Scientist: The target is a bacterial DUF86 domain-containing protein: MNARRLRQLDYVGHMIDAIRLVHGYVEGTSREEFFADRKTQQAVILNILVLGEAATQLGNAYPEWAEQHSEVPWRSMRGMRNRLAHGYFEINLEVVWDTIKMSLPELEEKLAKVLHETPYREDL

The starting binder is a nanobody: QVQLQESGGGLVQPGGSLRLSCAASGFTGTSLLMSWVRQAPGEGREWVSSITDSNGRTFYAKSVKGRFTIARDNVKNTLYLLMDSLKSDDTAVYYCAKVYLESSRVRVSWGQGTQVTVSS

Backbone model:
């Protein structure tokens, strides 16, 4: 029998990576600079979509595990994707900026908590 | 490949202090966080503390919060665990662990461990 790594942690790792990329892209950037910088906007939006898709795939593939880690707002993360994808191809940059500043830092902390508590319960 | 080497363990009386060090080298991929994890004889591994690689956020197990401090020196690529007010329950082998994303997988690399013994 193969010792199995937690594939759920792979999704969490990708979520954290996406958040870190967003933070790097807007480091030192004012709100006004962000609204004027289409390239940075597109890079940020792409990674927010990746974040929402990863949360959706994790919830679909590992629903019981996701429920055991309800400190992470899986449903809100899926809704994050929908706010960007379902605005009739209209992106609300105010929502994107607020997400970066208000939501992503707290989310990163919660994902990191799952990550540092979980891998040590599996075999070496 | 990630290589981790712990040092600084030893014998100490209750209430004493120790500083553990972990030298890290040779990793690839995206580093996510580093941790201290301990294992007492006959017991499973117990997470002790973590620090994130991106912003230096620290996390502590309830059993050590207020007594232990995790710190990182990015210039030396060295992780520290400052242990104060040590109790007999802290006796364990302490492992340094690095959690990273490589080839789309979260991986954990472990050091060999350093023994901490708290006894009168």
């Amino acid at each position: 029998m193969n010792a199995r790594r937690l594939r759920q942690l792979d999704y969490v790792g990708h979520m954290i990576d996406a958040i870190r990329l967003v933070h790097g892209y807007v480091e030192g950037t004012s709100r006004e600079e962000f609204f004027a910088d289409r390239k940075t906007q597109q890079a940020v939006i792409l990674n927010i979509l990746v974040l929402g898709e990863a949360a959706t795939q994790l919830g679909n593939a590992y629903p019981e595990w996701a429920e055991q880690h309800s400190e992470v707002p899986w449903r809100s993360m899926r809704g994050m994707r929908n706010r960007l994808a379902h605005g009739y191809f209209e992106i609300n940059l105010e929502v994107v900026w607020d997400t970066i500043k208000m939501s992503l830092p707290e989310l990163e902390e919660k994902l990191a908590k799952v990550l540092h508590e979980t891998p040590y319960r599996e075999d070496l | 490949q990630v290589q981790l080497q712990e040092s600084g363990g030893g014998l100490v009386q209750p209430g004493g202090s120790l500083r553990l060090s972990c030298a890290a080298s040779g990793f690839t991929g995206t580093s996510l966080l580093m941790s201290w994890v301990r294992q007492a004889p006959g017991e499973g591994r117990e997470w002790v503390s973590s620090i994130t690689d991106s912003n230096g956020r620290t996390f502590y197990a309830k059993s050590v919060k207020g007594r232990f401090t995790i710190a990182r020196d990015n210039v030396k690529n060295t992780l520290y665990l400052l242990m104060d007010s040590l109790k007999s329950d802290d006796t364990a082998v302490y492992y340094c662990a690095k959690v990273y994303l490589e080839s789309s997988r979260v991986r954990v690399s472990w050091g060999q461990g350093t023994q901490v013994t708290v006894s009168s």

Where do they meet?

Colleague: On a largely helical surface. Numbering sequentially along each chain, the target offers hydrophobic Leu9, Ile16 and Leu115, acidic Asp10, Asp17, Glu108 and Glu109, and also His14, Arg20, His116 and Tyr120. The binder uses all three CDR loops and part of its framework. The structures are computed, so every binding effect is a prediction rather than a measurement.

Scientist: The first candidate changes binder leucine 33 to glutamine and valine 99 to glycine. Is it a stronger binder than the start, or a weaker one?

Colleague: A far weaker one, by prediction. Leu33 in CDR1 and Val99 in CDR3 both rest against target Leu115, and Leu33 also meets target His116. The variant has no reliable placement. Lost hydrophobic packing is a plausible cause, though neither mutation is tested alone.

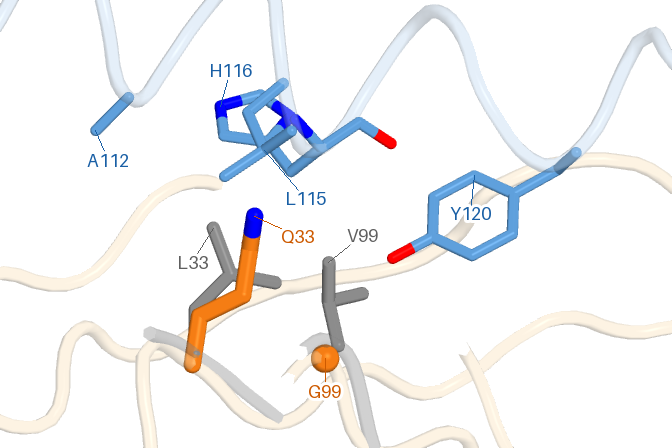
Leucine 33 to glutamine and valine 99 to glycine, overlaid on the earlier pose, with old side chains gray, new ones orange and target residues, including Leu115 and His116, blue. The close-ups each come from a single predicted structure, whose polar contacts are dashed; the text goes by what most predictions agree on, which may be fewer bonds.

Scientist: Does leucine 32 to tyrosine strengthen binding?

Colleague: No, predicted binding gets much weaker. This CDR1 leucine lies against target Ile16 and Leu115, and with tyrosine no convincing complex emerges. The space may not accommodate a large ring.

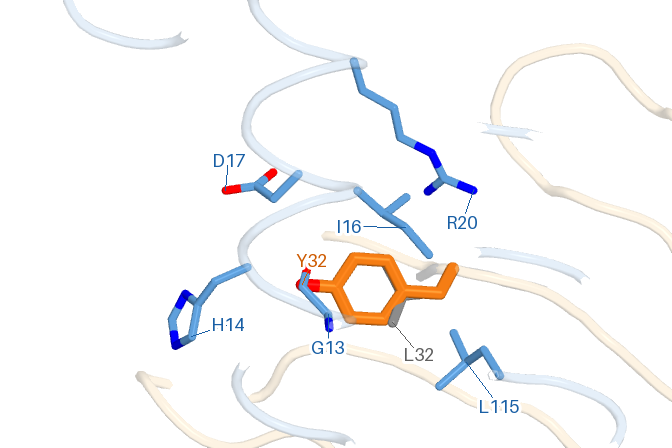
Leucine 32 to tyrosine, overlaid on the earlier pose near target Ile16, Asp17 and Leu115.

Scientist: What does leucine 32 to aspartate, with valine 108 to phenylalanine, do to affinity?

Colleague: It lowers predicted affinity sharply, so the starting design remains the current lead. The variant's position is uncertain. Aspartate would put a charge against target Ile16 and Leu115, while phenylalanine adds bulk in CDR3, where Val108 only grazes target Tyr120. Either could be responsible.

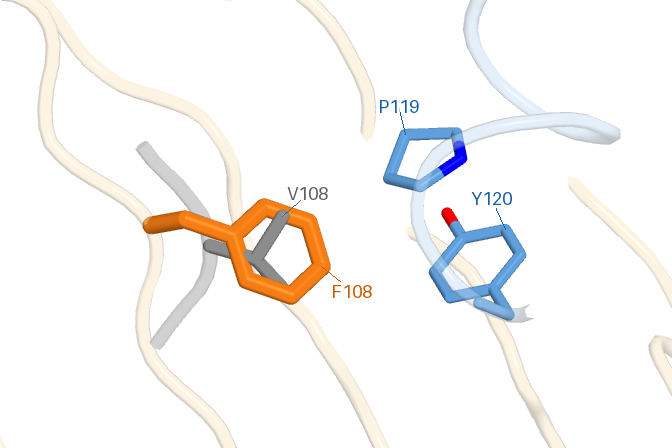
Valine 108 to phenylalanine, overlaid on the earlier pose near target Pro119 and Tyr120.

Scientist: Are valine 99 to threonine and valine 108 to isoleucine tolerated together without loss of affinity?

Colleague: Yes, and modelled affinity even improves, making this the current lead. Threonine has valine's shape but carries a hydroxyl, and Thr99 keeps the contact with target Leu115 while hydrogen bonding to target His116. The longer Ile108 reaches target Leu115 and Tyr120.

The binder also shifts. Its Leu32 and Leu33 leave target Leu115, the former gaining target Gly13 and Asp17, the latter target Ile16. Binder Ser31 loses its backbone hydrogen bond to target Arg20. The gain cannot be assigned to either mutation alone.

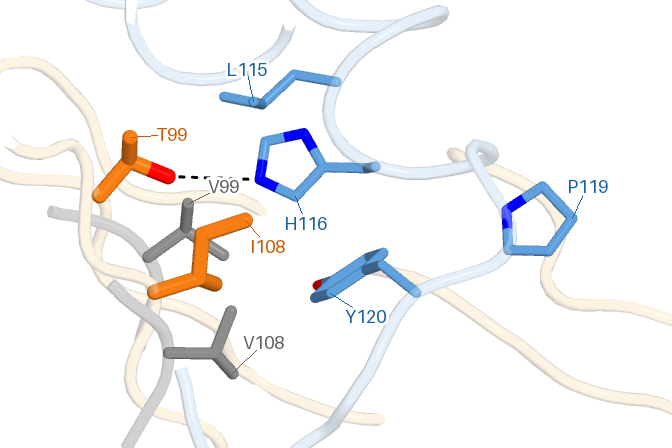
Valine 99 to threonine and valine 108 to isoleucine, with target Leu115, His116 and Tyr120.

Scientist: Rank phenylalanine 59 to arginine against the current lead. Which binds more strongly?

Colleague: The current lead, by a wide predicted margin. Phe59 in CDR2 lies against target Glu108 and Glu109. Arginine might seem a natural partner for them, yet it yields no dependable pose. The flat ring's packing may matter more than complementary charge.

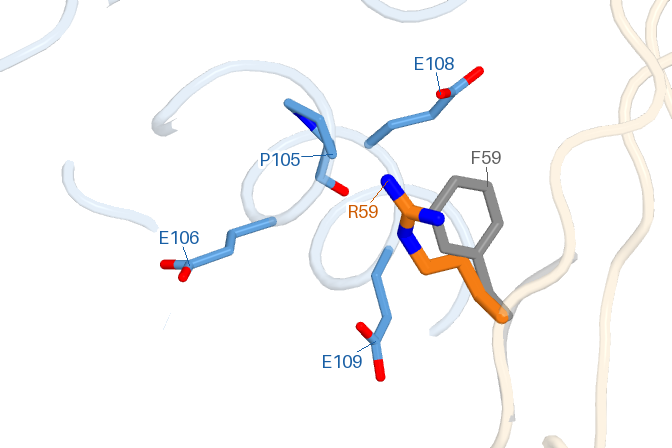
Phenylalanine 59 to arginine, overlaid on the earlier pose near target Glu108 and Glu109.

Scientist: Which better describes the serine 31 to asparagine variant, stronger or weaker?

Colleague: Stronger in the predictions, and the mutation is kept. Both residues merely brush target Arg20 from CDR1, so the contacts do not explain the gain.

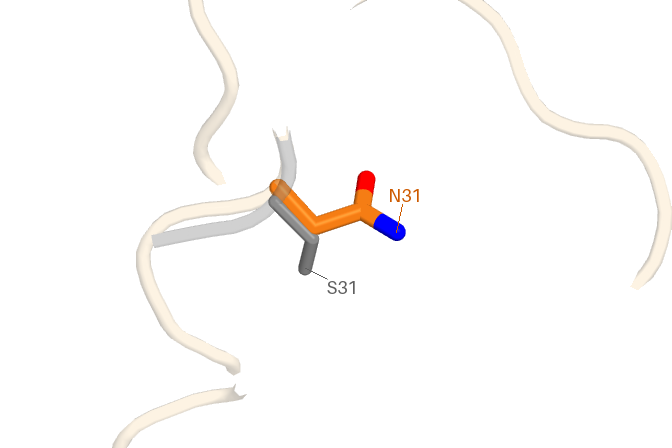
Serine 31 to asparagine, with no target residue close enough to be drawn.

Scientist: Does leucine 101 to lysine strengthen binding?

Colleague: Yes, it is predicted to, and this becomes the current lead. Leu101 in CDR3 sits against target His14 and Asp17. Lysine keeps the histidine contact and forms a salt bridge with the aspartate, which probably accounts for the gain. Elsewhere, binder Val106 gains a backbone hydrogen bond to target Arg7, and binder Ile108 loses its packing against target Tyr120.

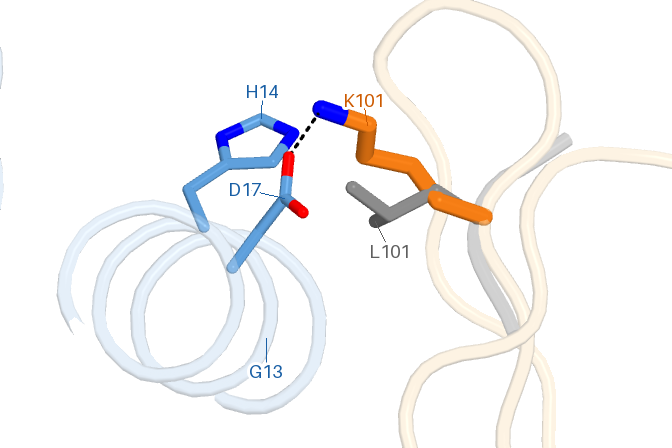
Leucine 101 to lysine, with target Gly13, His14 and Asp17.

Scientist: What does isoleucine 108 to alanine do to affinity?

Colleague: It lowers the computed affinity, so isoleucine stays. Ile108 now touches target Leu9 and Leu115, whereas alanine meets target Tyr120 instead. A lone methyl group is probably too short to span the two leucines.

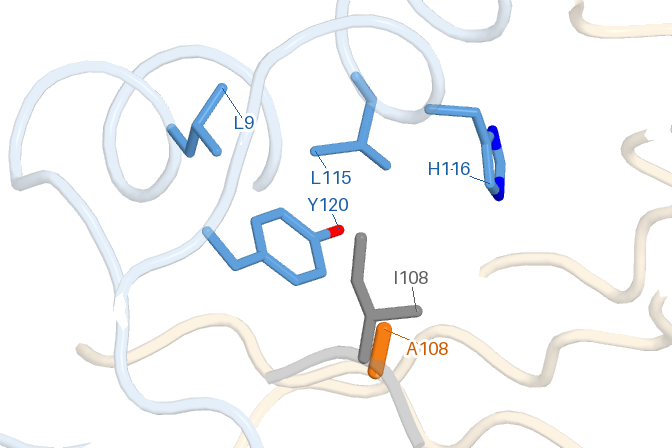
Isoleucine 108 to alanine, with target Leu9, Leu115 and Tyr120.

Scientist: Is arginine 57 to proline tolerated?

Colleague: No, much of the predicted affinity is lost. Arg57 in CDR2 leans on target His23 and forms a salt bridge with target Glu108. The variant cannot be placed reliably. Proline removes the charge and restricts the backbone, and either effect could hurt.

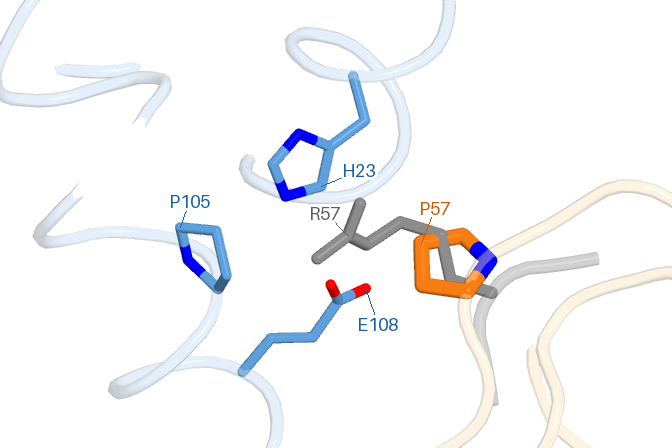
Arginine 57 to proline, overlaid on the earlier pose near target His23 and Glu108.

Scientist: Which binds more strongly, arginine 107 to glutamine or the current lead?

Colleague: Neither; their predicted binding looks equivalent, and arginine is retained. Neither side chain makes lasting contact with the target from this CDR3 position, which may explain the indifference.

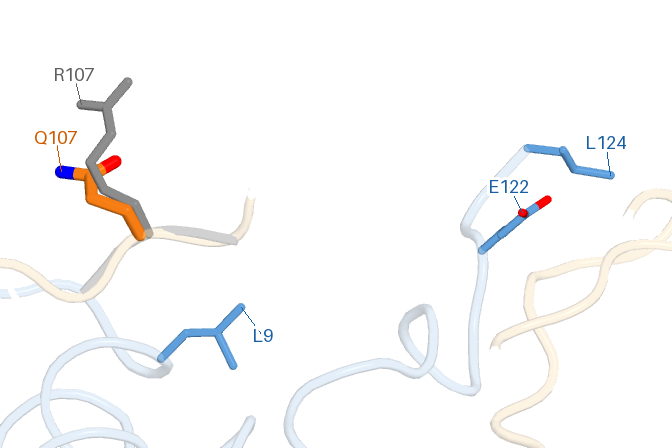
Arginine 107 to glutamine, with target Leu9, Glu122 and Leu124.

Scientist: Is a candidate with leucine 32 to tyrosine and serine 104 to tyrosine stronger or weaker?

Colleague: Far weaker, as modelled, and it sits differently on the target. Leu32 fits against target Gly13 and Asp17, while Tyr32 finds no stable partner. In CDR3, Ser104's backbone hydrogen bond to target His14 gives way to glancing contacts with target Asp10 and His14. Tyr32 is suspect given its earlier result alone, but Tyr104 may contribute.

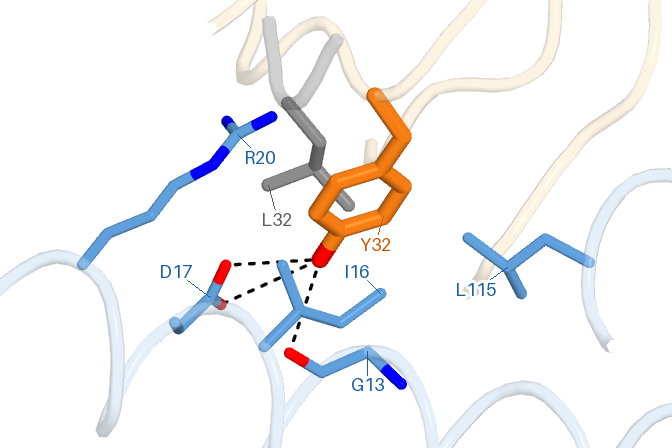
Leucine 32 to tyrosine, with target Gly13, Ile16 and Asp17.

Scientist: Do serine 54 to aspartate and serine 104 to aspartate together strengthen binding?

Colleague: Yes, predicted binding strengthens, and both join the current lead. Their contacts are unchanged: Asp54 in CDR2 still rests against target Arg20, and Asp104 keeps the backbone hydrogen bond to target His14. Negative charge near that arginine might help, but no new salt bridge appears, and the two contributions cannot be separated.

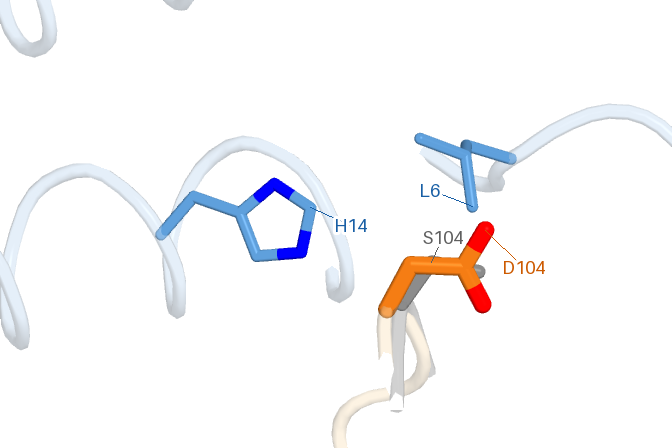
Serine 104 to aspartate, with target Leu6 and His14.

Scientist: What do asparagine 55 to tyrosine and phenylalanine 59 to lysine do to affinity?

Colleague: They greatly lower the expected affinity. In the current lead's CDR2, Asn55 skims target Glu27 and Phe59 covers target Glu108 and Glu109. The variant docks differently, with Tyr55 on target Lys39 and Lys59 on target Leu46. This echoes the earlier exchange of that ring for a positive charge, although Tyr55 could share the blame.

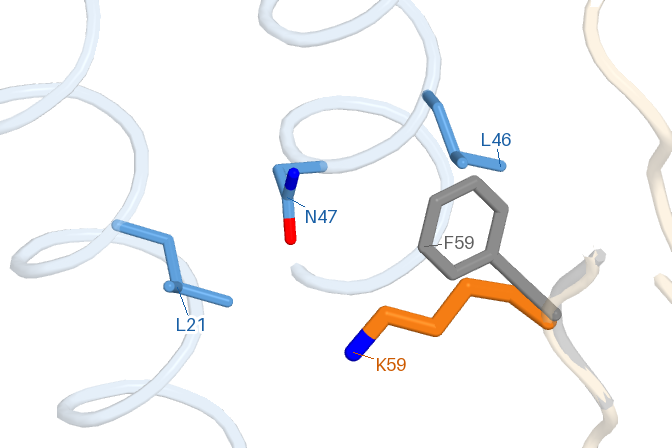
Phenylalanine 59 to lysine, with the old binder overlaid on the new pose near target Leu21, Leu46 and Asn47.

Scientist: Are threonine 99 to isoleucine and aspartate 104 to leucine tolerated together?

Colleague: No, predicted affinity falls steeply, and no trustworthy pose remains. Thr99 contacts target Leu115, and Asp104 has its backbone hydrogen bond to target His14. Isoleucine may crowd the first site, or leucine may suit the second poorly; the pair leaves that open.

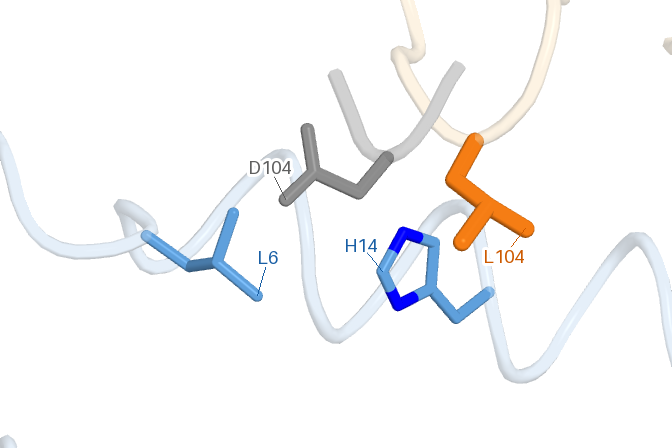
Aspartate 104 to leucine, overlaid on the earlier pose near target Leu6 and His14.

Scientist: How does leucine 32 to phenylalanine rank against the current lead?

Colleague: The current lead is predicted to bind far more strongly. Leu32 nestles against target Gly13 and Asp17, while the variant has no well-defined placement. Phenylalanine lacks tyrosine's hydroxyl and also fares badly, suggesting that the ring's size or shape is the obstacle.

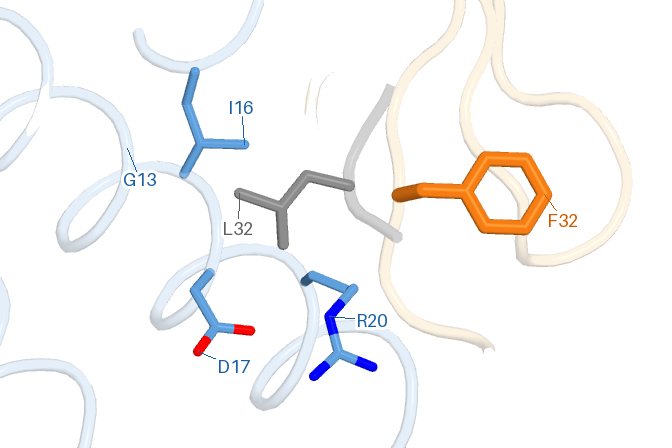
Leucine 32 to phenylalanine, overlaid on the earlier pose near target Gly13, Ile16 and Asp17.

Scientist: Which design comes out best overall?

Colleague: The one combining serine 31 to asparagine, serine 54 to aspartate, valine 99 to threonine, leucine 101 to lysine, serine 104 to aspartate and valine 108 to isoleucine. It is predicted to bind far better than the start, with a confidently modelled interface.

Its sequence is: QVQLQESGGGLVQPGGSLRLSCAASGFTGTNLLMSWVRQAPGEGREWVSSITDDNGRTFYAKSVKGRFTIARDNVKNTLYLLMDSLKSDDTAVYYCAKTYKESDRVRISWGQGTQVTVSS

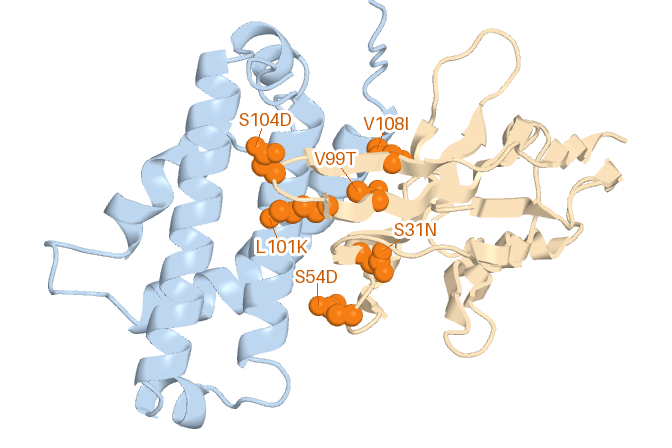
The whole final complex, with the target pale blue, the binder pale orange and side chains that differ from the start as orange spheres.

Scientist: So what does this target want from a binder?

Colleague: The predictions favor well-placed positive charges: binder Lys101, Arg105 and Arg57 pair with target Asp17, Asp10 and Glu108, respectively. They also favor closely fitted packing, with binder Leu32 over target Gly13, the ring of binder Phe59 against the target glutamates, and a branched hydrophobic side chain, binder Ile108, at target Leu9.

Binder Leu33 and Val106 add hydrophobic contacts, while framework Ser35, Val37, Trp47 and Trp110 surround target His116. Small, polar Thr99 and acidic Asp54 and Asp104 are favored in the binder too, though only on evidence from paired mutations, and Asn31 helps for no evident reason.

In the binder, the predictions argue against aromatic rings at 32, a positive charge at 59, proline at 57 and alanine at 108. Aspartate at 32, glutamine at 33, glycine or isoleucine at 99, tyrosine at 55, tyrosine or leucine at 104 and phenylalanine at 108 also merit caution, though each is seen only alongside another mutation.